The target is a gamma-butyrobetaine hydroxylase-like N-terminal domain-containing protein from Pseudomonadota.

Target sequence: MIPENIILSENKKELTLEYGATKSVMSAEFLRVNSPSAEVKGHSPAQKKTVSGKRAVSINSIELVGNYAIKLIFDDGHATGIYTWQYLKELFNGKDKIWKEYITELRKKGLNRD

Starting nanobody, numbered sequentially along the chain: QVQLVESGGGMVQPGGSLRLSCAASGFTFSDYYISWVRRAPGKGPEWVSDINKDGSRSWYADSVKGRFTISRDNAKNTLYLQMNSLKPEDTALYYCARATLYGRVIRFHWGQGTQVTVSS

Predicted structure:
């Protein structure tokens, strides 16, 4: 599904996808820790990295990648994630579950969001 | 004012072919990647294909690879979609679309679409 608009908030902490009257809002932290880049996802599920310490991260800027994706450029220097429209929709649809699993994983590994 | 006008839709039987056109005006066509997007009955918009500025590269959804070909003629400000080996699941309203970055906002511009109906 393709959004009609994609809006980075003025404080750069939230990305909003608009689908007509429907809005989906995701935080910069959520997007950062779920980046589809090889640095985060690896080449297999066993290589997936648990990214921590990103509570305060912001999105410095967004770039179009053709008309099929965006690249998010984070203030921590991470800029290698290319988010397709389908991936963004999957992230929002699973947001509560993905976030809960992420918080559980942080605790298991003795990590935190700070 | 950005305008995108799709044409060339129609009714065809499975296995048939259609060629869609999209006439662009109100912007410098050659400066933009352009997409084909479709909306099947009861579904949201689905990305079909992209083409880069000079037409040297193109991208396709898995569901249409090998059957559809996107092309552009920048001298005529026109985008094309050649659709071969059409299937009933290709039935949809087909749009051409352009995305633009305005600072912190990306906005999509759409035409009104052209209907493709594939049925026996």
């Amino acid at each position: 599904m393709i959004p009609e608009n994609i809006i980075l908030s003025e404080n750069k902490k939230e990305l909003t996808l608009e689908y007509g009257a429907t809005k989906s809002v995701m935080s910069a932290e959520f997007l950062r820790v779920n980046s589809p880049s090889a640095e985060v996802k690896g080449h297999s599920p066993a290589q997936k990295k648990t990214v921590s310490g990103k509570r305060a991260v912001s999105i410095n800027s967004i770039e179009l990648v053709g008309n099929y994706a965006i690249k998010l450029i984070f203030d921590d220097g991470h800029a290698t994630g290319i988010y397709t429209w389908q991936y963004l929709k999957e992230l929002f649809n699973g947001k509560d579950k993905i976030w809960k699993e992420y918080i559980t994983e942080l605790r298991k590994k003795g990590l935190n969001r700070d | 004012q950005v305008q995108l006008v799709e044409s060339g839709g129609g009714m065809v039987q499975p296995g048939g072919s259609l060629r869609l056109s999209c006439a662009a005006s109100g912007f410098t066509f050659s400066d933009y990647y352009i997409s084909w997007v479709r909306r099947a009955p009861g579904k949201g918009p689905e990305w079909v294909s992209d083409i880069n500025k000079d037409g040297s590269r193109s991208w396709y959804a898995d569901s249409v690879k090998g059957r559809f070909t996107i092309s552009r003629d920048n001298a005529k400000n026109t985008l094309y979609l050649q659709m071969n080996s059409l299937k009933p699941e290709d039935t949809a309203l087909y749009y051409c679309a352009r995305a633009t970055l305005y600072g912190r906002v990306i906005r999509f511009h759409w035409g009104q679409g052209t209907q493709v109906t594939v049925s026996s």

Every structure and binding outcome described here is computed, and none has been measured.

The first candidate, R107L+F108N, is predicted to bind far worse than the starting design. In the original CDR3, Arg107 hydrogen-bonds to target Asn5, while Phe108 lies against target Ile2, Pro3, Glu4 and Trp85. The mutant cannot be placed reliably, so its contacts are unknown. Trading an aromatic ring for a small amide in this largely nonpolar site is a plausible cause, though the two mutations are not separated.

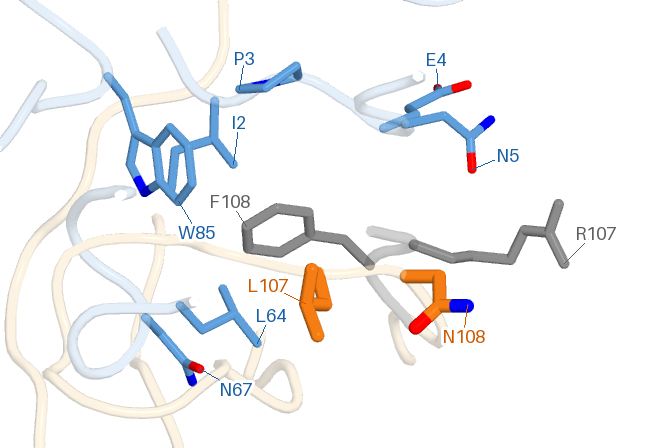
R107L+F108N laid onto the starting pose near target Ile2, Asn5 and Trp85, with old side chains in gray, new ones in orange and target residues in blue. Throughout, dashed lines are the polar contacts of just the one model drawn; some don't hold up in repeat predictions, and the text doesn't count them.

R104L+F108I, also made on the starting design, is expected to hurt. Leu104 keeps the main-chain pairing with target Leu8 but cannot make arginine's additional hydrogen bond to that backbone. Ile108 still meets target Ile2, Pro3 and Trp85 but no longer rests against Glu4, and binder Leu101 leaves target Ile62. Either mutation could account for the decline.

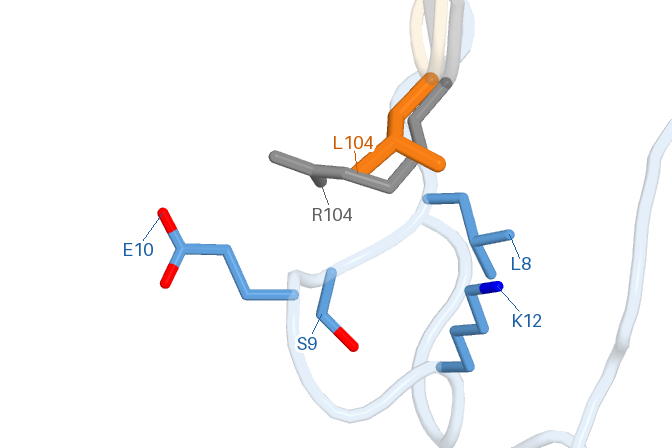
R104L beside target Leu8, Ser9 and Glu10.

A99I leaves predicted binding about the same. Ala99 in CDR3 touches target Leu64, and isoleucine extends to Asn67 and Trp85 as well. Meanwhile binder Leu101 shifts to target Leu64, and both it and binder Ile106 lose target Ile62. The gains and losses may cancel, and the starting design remains the running best.

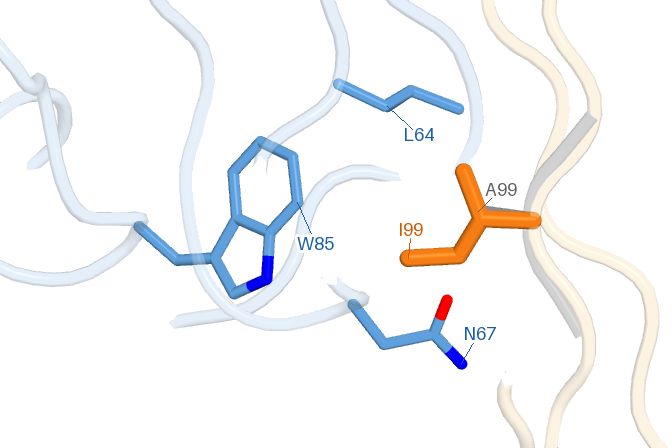
A99I with target Leu64, Asn67 and Trp85.

F108W is predicted to bind better. Like the phenyl ring, the indole contacts target Ile2, Glu4 and Trp85, but it also reaches Asn67, and a hydrogen bond to the backbone of target Pro3 replaces the main-chain pairing with Glu4. A larger ring with its own hydrogen-bond donor appears to suit this site. Elsewhere, binder Arg39 gains a salt bridge to target Glu4, binder Trp59 meets target Tyr68, and the backbone of binder Ala99 bonds to target Asn67, while contacts with target Met1 and Ile62 lapse. This candidate becomes the running best.

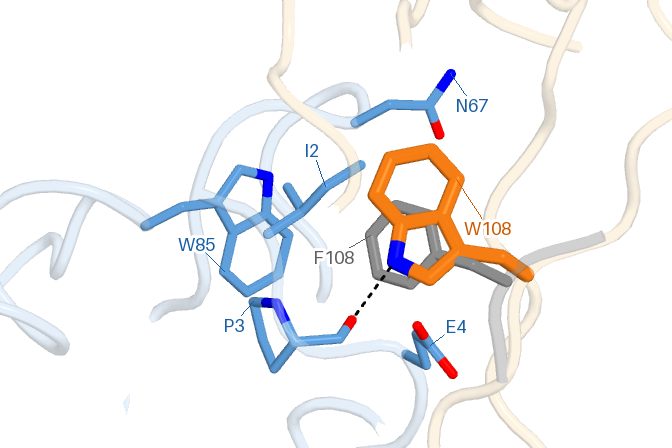
F108W among target Ile2, Pro3, Glu4, Asn67 and Trp85.

On this new background, D50Q is expected to hurt badly. Asp50 in CDR2 sits against target Asn67 and Tyr68 and hydrogen-bonds to the backbone of each, whereas glutamine only grazes them. Binder Trp47 and Trp59 both lose target Tyr68, and binder Ala99 loses its bond to Asn67. A short carboxylate is a good acceptor for backbone NH groups, and the longer, neutral amide seems unable to stand in for it.

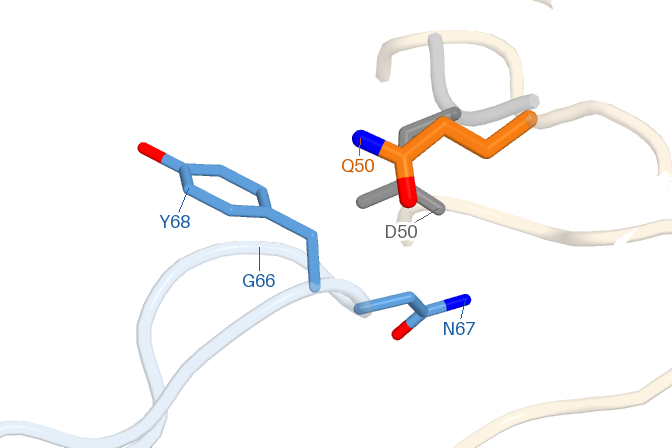
D50Q at the target loop of Gly66, Asn67 and Tyr68.

The pair S35N+D50E is predicted to bind much worse. Ser35 in CDR1 hydrogen-bonds to target Asn67, while asparagine makes contact without that bond. Glu50 bonds to the backbone of target Asn67 but loses Tyr68, as do binder Trp47 and Trp59. Both mutations enlarge side chains facing the same loop, which suggests there is little spare room.

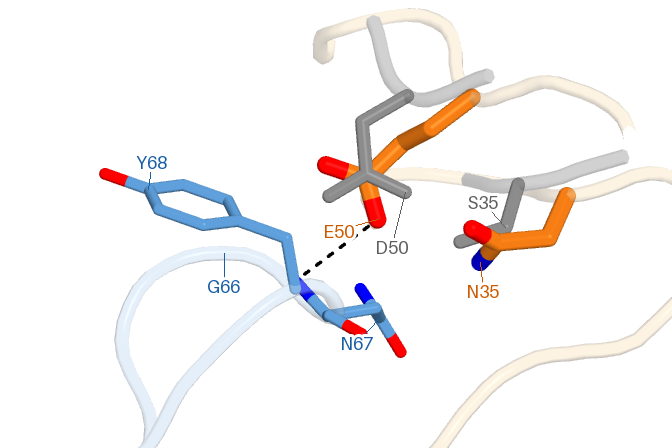
S35N+D50E facing target Gly66, Asn67 and Tyr68.

V105I makes no appreciable difference to predicted binding. Valine and isoleucine at this CDR3 position each lie against target Ile7, and the added carbon finds no new partner. The running best keeps Val105.

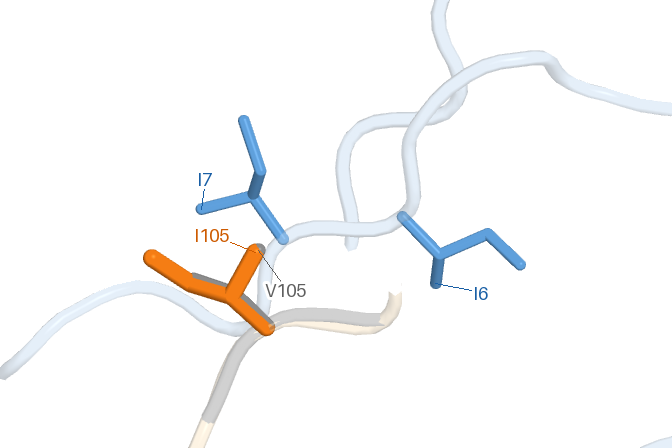
V105I next to target Ile6 and Ile7.

With D50K+W59P, binding is predicted to be far worse. Lys50 touches target Gly66 and Tyr68 but makes none of aspartate's hydrogen bonds, as might be expected when a donor replaces an acceptor. Pro59 has no lasting contact where tryptophan met target Tyr68, and binder Trp47 loses that tyrosine too. The cost cannot be divided between the charge reversal and the missing ring.

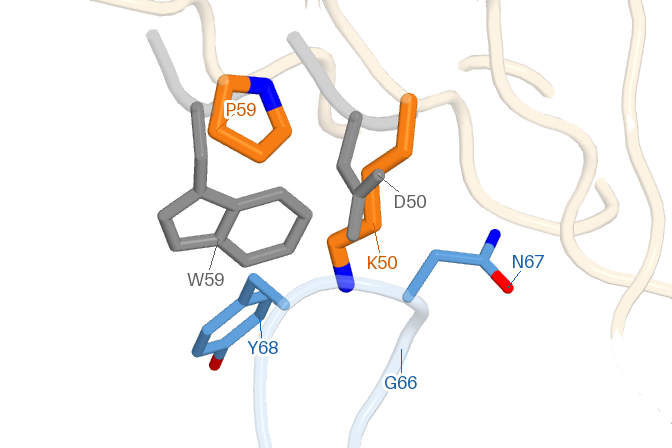
D50K+W59P with target Gly66, Asn67 and Tyr68.

I106V is expected to be neutral. Valine preserves this CDR3 residue's main-chain hydrogen bond with target Ile6 and its nonpolar contacts with Ile6 and Leu64, while binder Leu101 regains target Ile62. A slightly smaller branched side chain seems sufficient, but the mutation is not carried forward.

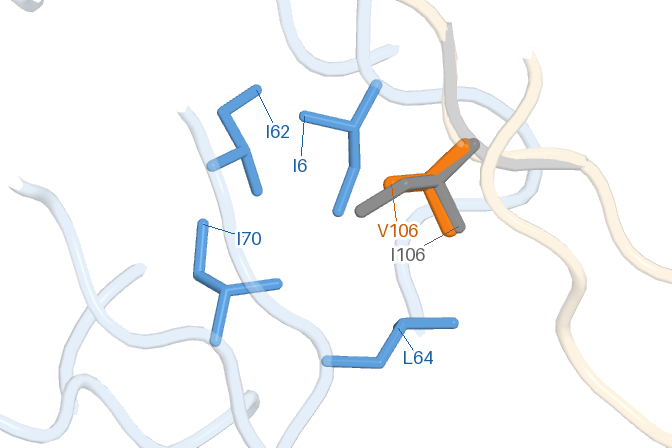
I106V among target Ile6, Ile62, Leu64 and Ile70.

R104T+I106S is predicted to bind far worse. In the running best, Arg104 spans target Leu8, Ser9 and Glu10, and Ile106 fits against target Ile6 and Leu64. No dependable binding geometry emerges for the mutant. Since valine is tolerated at 106, serine may be too small and polar for that hydrophobic patch, although removing the arginine could matter as much.

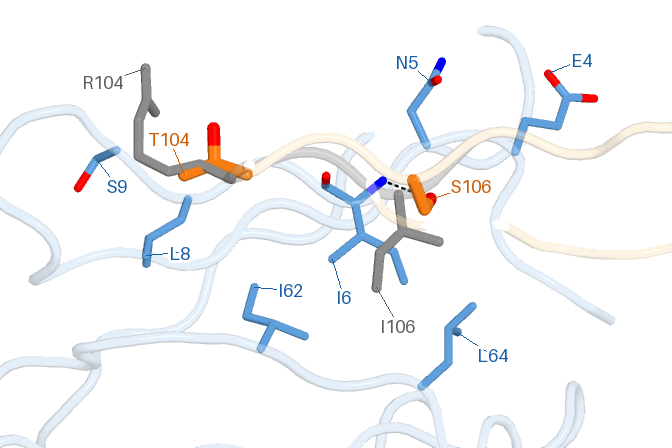
R104T+I106S near target Ile6, Leu8, Ser9 and Leu64.

The single mutation S35E is expected to hurt severely. Glutamate touches target Asn67 but lacks serine's hydrogen bond to it. Binder Trp108 also rearranges, giving up target Asn67 and its bond to the Pro3 backbone for main-chain pairing with Glu4 and contact with Pro3 and Asn5. As with the earlier asparagine, a larger residue at 35 may crowd target Asn67, and here the charge could add to the cost.

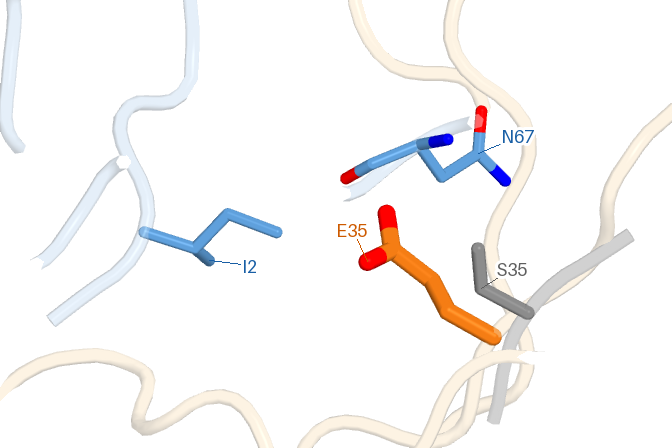
S35E with target Ile2 and Asn67.

Much worse binding is also predicted for R104Y+W108M. Tyr104 holds on to target Leu8 but loses Ser9, Glu10 and arginine's extra hydrogen bond. Met108 retains target Ile2 and Glu4 but loses Asn67, Trp85 and the bond to Pro3, and binder Trp59 parts from target Tyr68. Both replacements cover less of the target, so both may contribute.

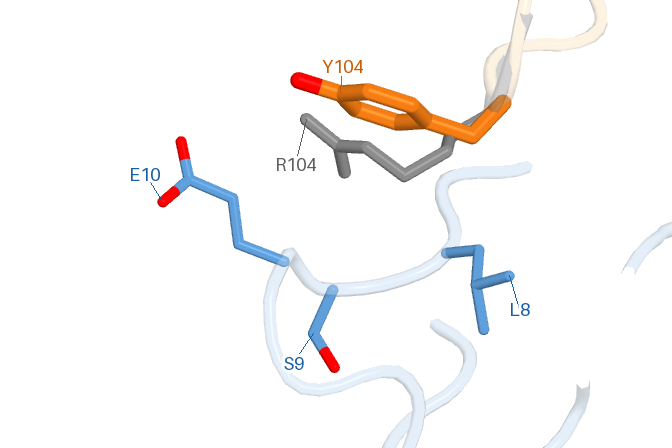
R104Y alongside target Leu8, Ser9 and Glu10.

D50E on its own is predicted to bind worse. Glutamate keeps the charge and the bond to the backbone of target Asn67, but the bond to Tyr68 disappears, as does the contact between that tyrosine and binder Trp59. Side-chain length therefore seems to matter even with the charge intact. The decline is smaller than for S35N+D50E, which implies that Asn35 carries a cost of its own in that pair.

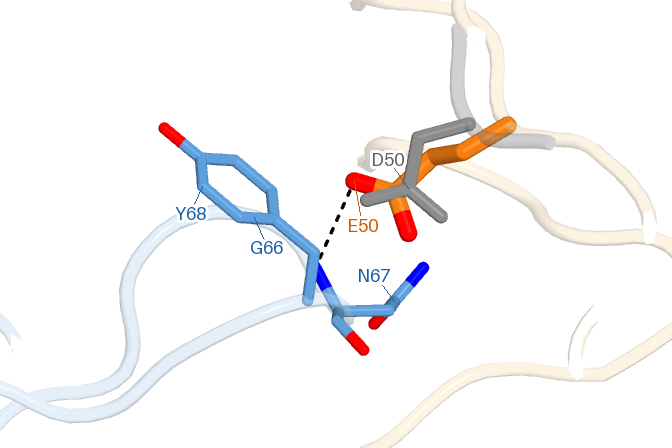
D50E beside target Gly66, Asn67 and Tyr68.

T100F is expected to help. The local contacts do not explain why, since both threonine and phenylalanine at this CDR3 position merely brush target Leu64. Farther away, binder Trp47 gains contact with target Trp85, and binder Asp50 gains a hydrogen bond to target Asn67 while losing its bond to the Tyr68 backbone. The effect may be indirect, perhaps through the shape of CDR3. Phe100 joins Trp108 in the running best.

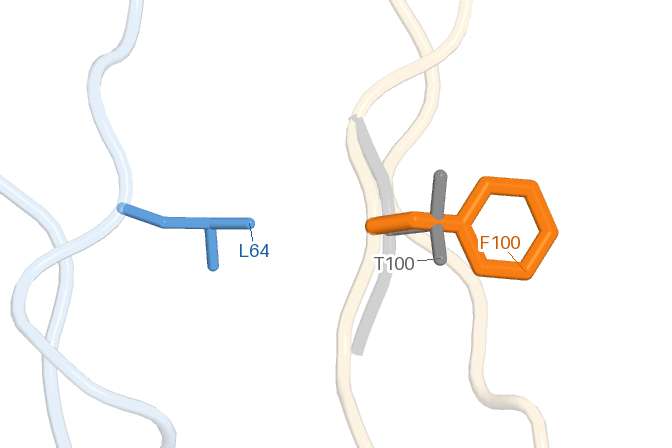
T100F and target Leu64.

The candidate R104V+R107T is predicted to bind far worse. Thr107 still hydrogen-bonds to target Asn5, and Val104 keeps its contact and main-chain pairing with target Leu8. What disappears is the reach of Arg104, with its further bonds to the backbone of target Leu8 and Ser9 and its contact with Ser9 and Glu10. This points toward position 104, though neither mutation is tested alone.

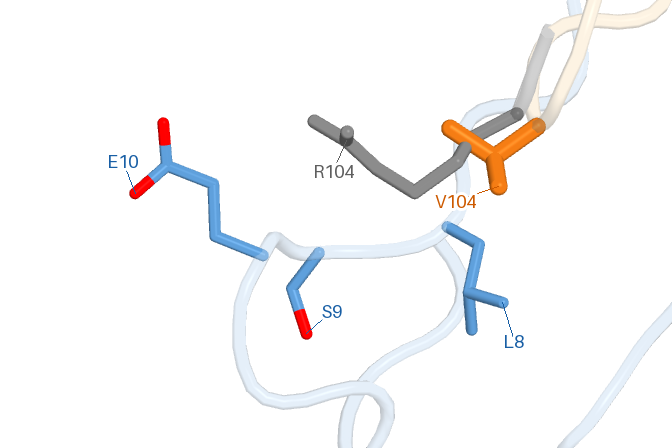
R104V with target Leu8, Ser9 and Glu10.

I34M+W108F is expected to hurt greatly. Residue 34 in CDR1 has only a glancing contact with target Asn67 in either form. Phe108 keeps target Ile2 and Trp85 but loses Asn67 and the bond to Pro3, and binder Asp50 and Ala99 each lose a hydrogen bond to Asn67. The result agrees with the earlier advantage of tryptophan, although Met34 may share the responsibility.

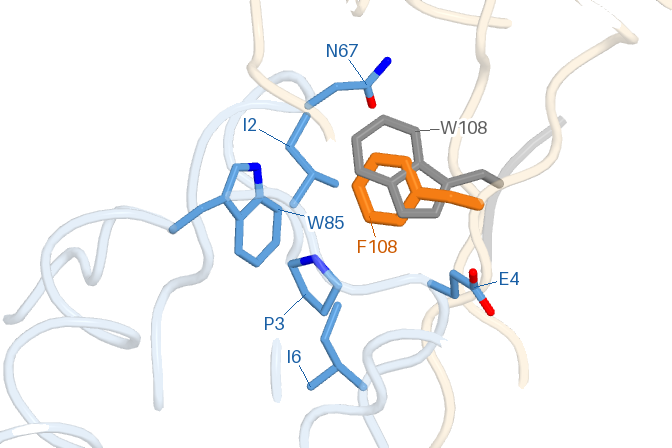
W108F among target Ile2, Pro3, Glu4, Asn67 and Trp85.

Y33P+I34N is predicted to bind better. Pro33 preserves tyrosine's contact with target Gly66 and its backbone hydrogen bond to Asn67, so the aromatic ring appears dispensable. Asn34, like isoleucine, stays at the fringe of target Asn67. Binder Ser35 settles against that asparagine, while binder Asp50 loses a bond to it but keeps the one to its backbone. These small shifts do not clearly explain the gain, and both mutations pass together into the running best.

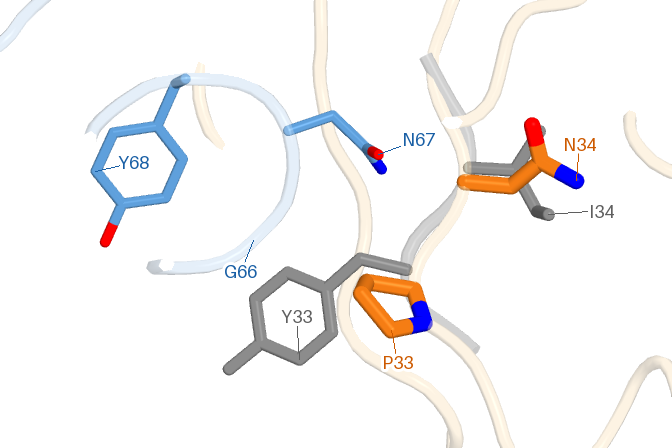
Y33P+I34N by target Gly66, Asn67 and Tyr68.

P33S is expected neither to help nor to hurt. Serine gives up proline's contact with target Gly66 but still hydrogen-bonds to Asn67, and binder Asp50 regains a bond to that residue. The proline ring thus seems unnecessary in this setting, though the running best retains it.

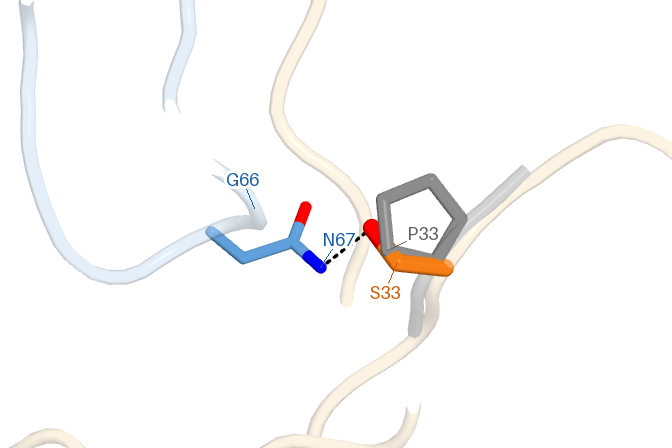
P33S next to target Gly66 and Asn67.

The best design overall carries Y33P+I34N+T100F+F108W and is predicted to bind far better than the starting nanobody, with a confidently modelled interface.

Final sequence: QVQLVESGGGMVQPGGSLRLSCAASGFTFSDYPNSWVRRAPGKGPEWVSDINKDGSRSWYADSVKGRFTISRDNAKNTLYLQMNSLKPEDTALYYCARAFLYGRVIRWHWGQGTQVTVSS

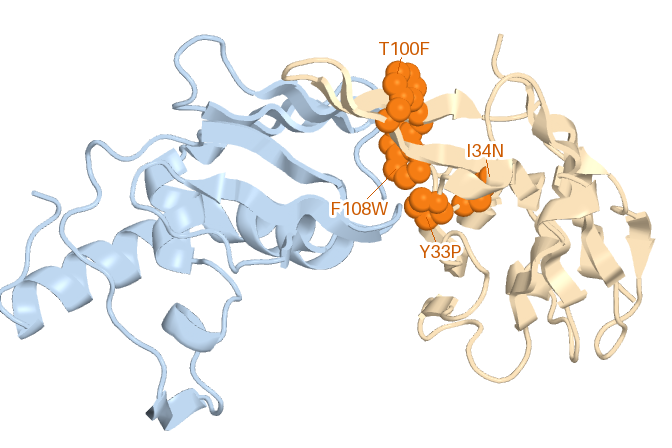
The whole final complex, with the target in pale blue, the binder in pale orange and the side chains that differ from the start as orange spheres.

The predictions favor a binder whose CDR3 runs along the target's first strand, pairing backbone to backbone with Ile6 and Leu8. Branched nonpolar side chains suit binder positions 105 and 106, where valine and isoleucine serve about equally, and binder Arg107 supplies a hydrogen bond to target Asn5. Arginine appears preferable at 104, where it reaches target Ser9 and Glu10, though it is only ever replaced alongside another mutation. Position 108 favors tryptophan, which links the target's N-terminal segment to Asn67 and Trp85. Framework residues Val37, Pro45 and Trp47 cover target Ile2, but remain untested.

At the target's Gly66 to Tyr68 loop, the predictions favor short polar side chains, namely the binder's Ser35 and Asp50, with its Trp47 and Trp59 against the tyrosine. They also favor Phe100, and Asn34 together with proline or serine at 33, for reasons the direct contacts leave open. The changes to avoid are longer side chains at 35 or 50, even when the charge is conserved, and probably also smaller residues at 108, a small polar residue at 106 and the loss of arginine at 104.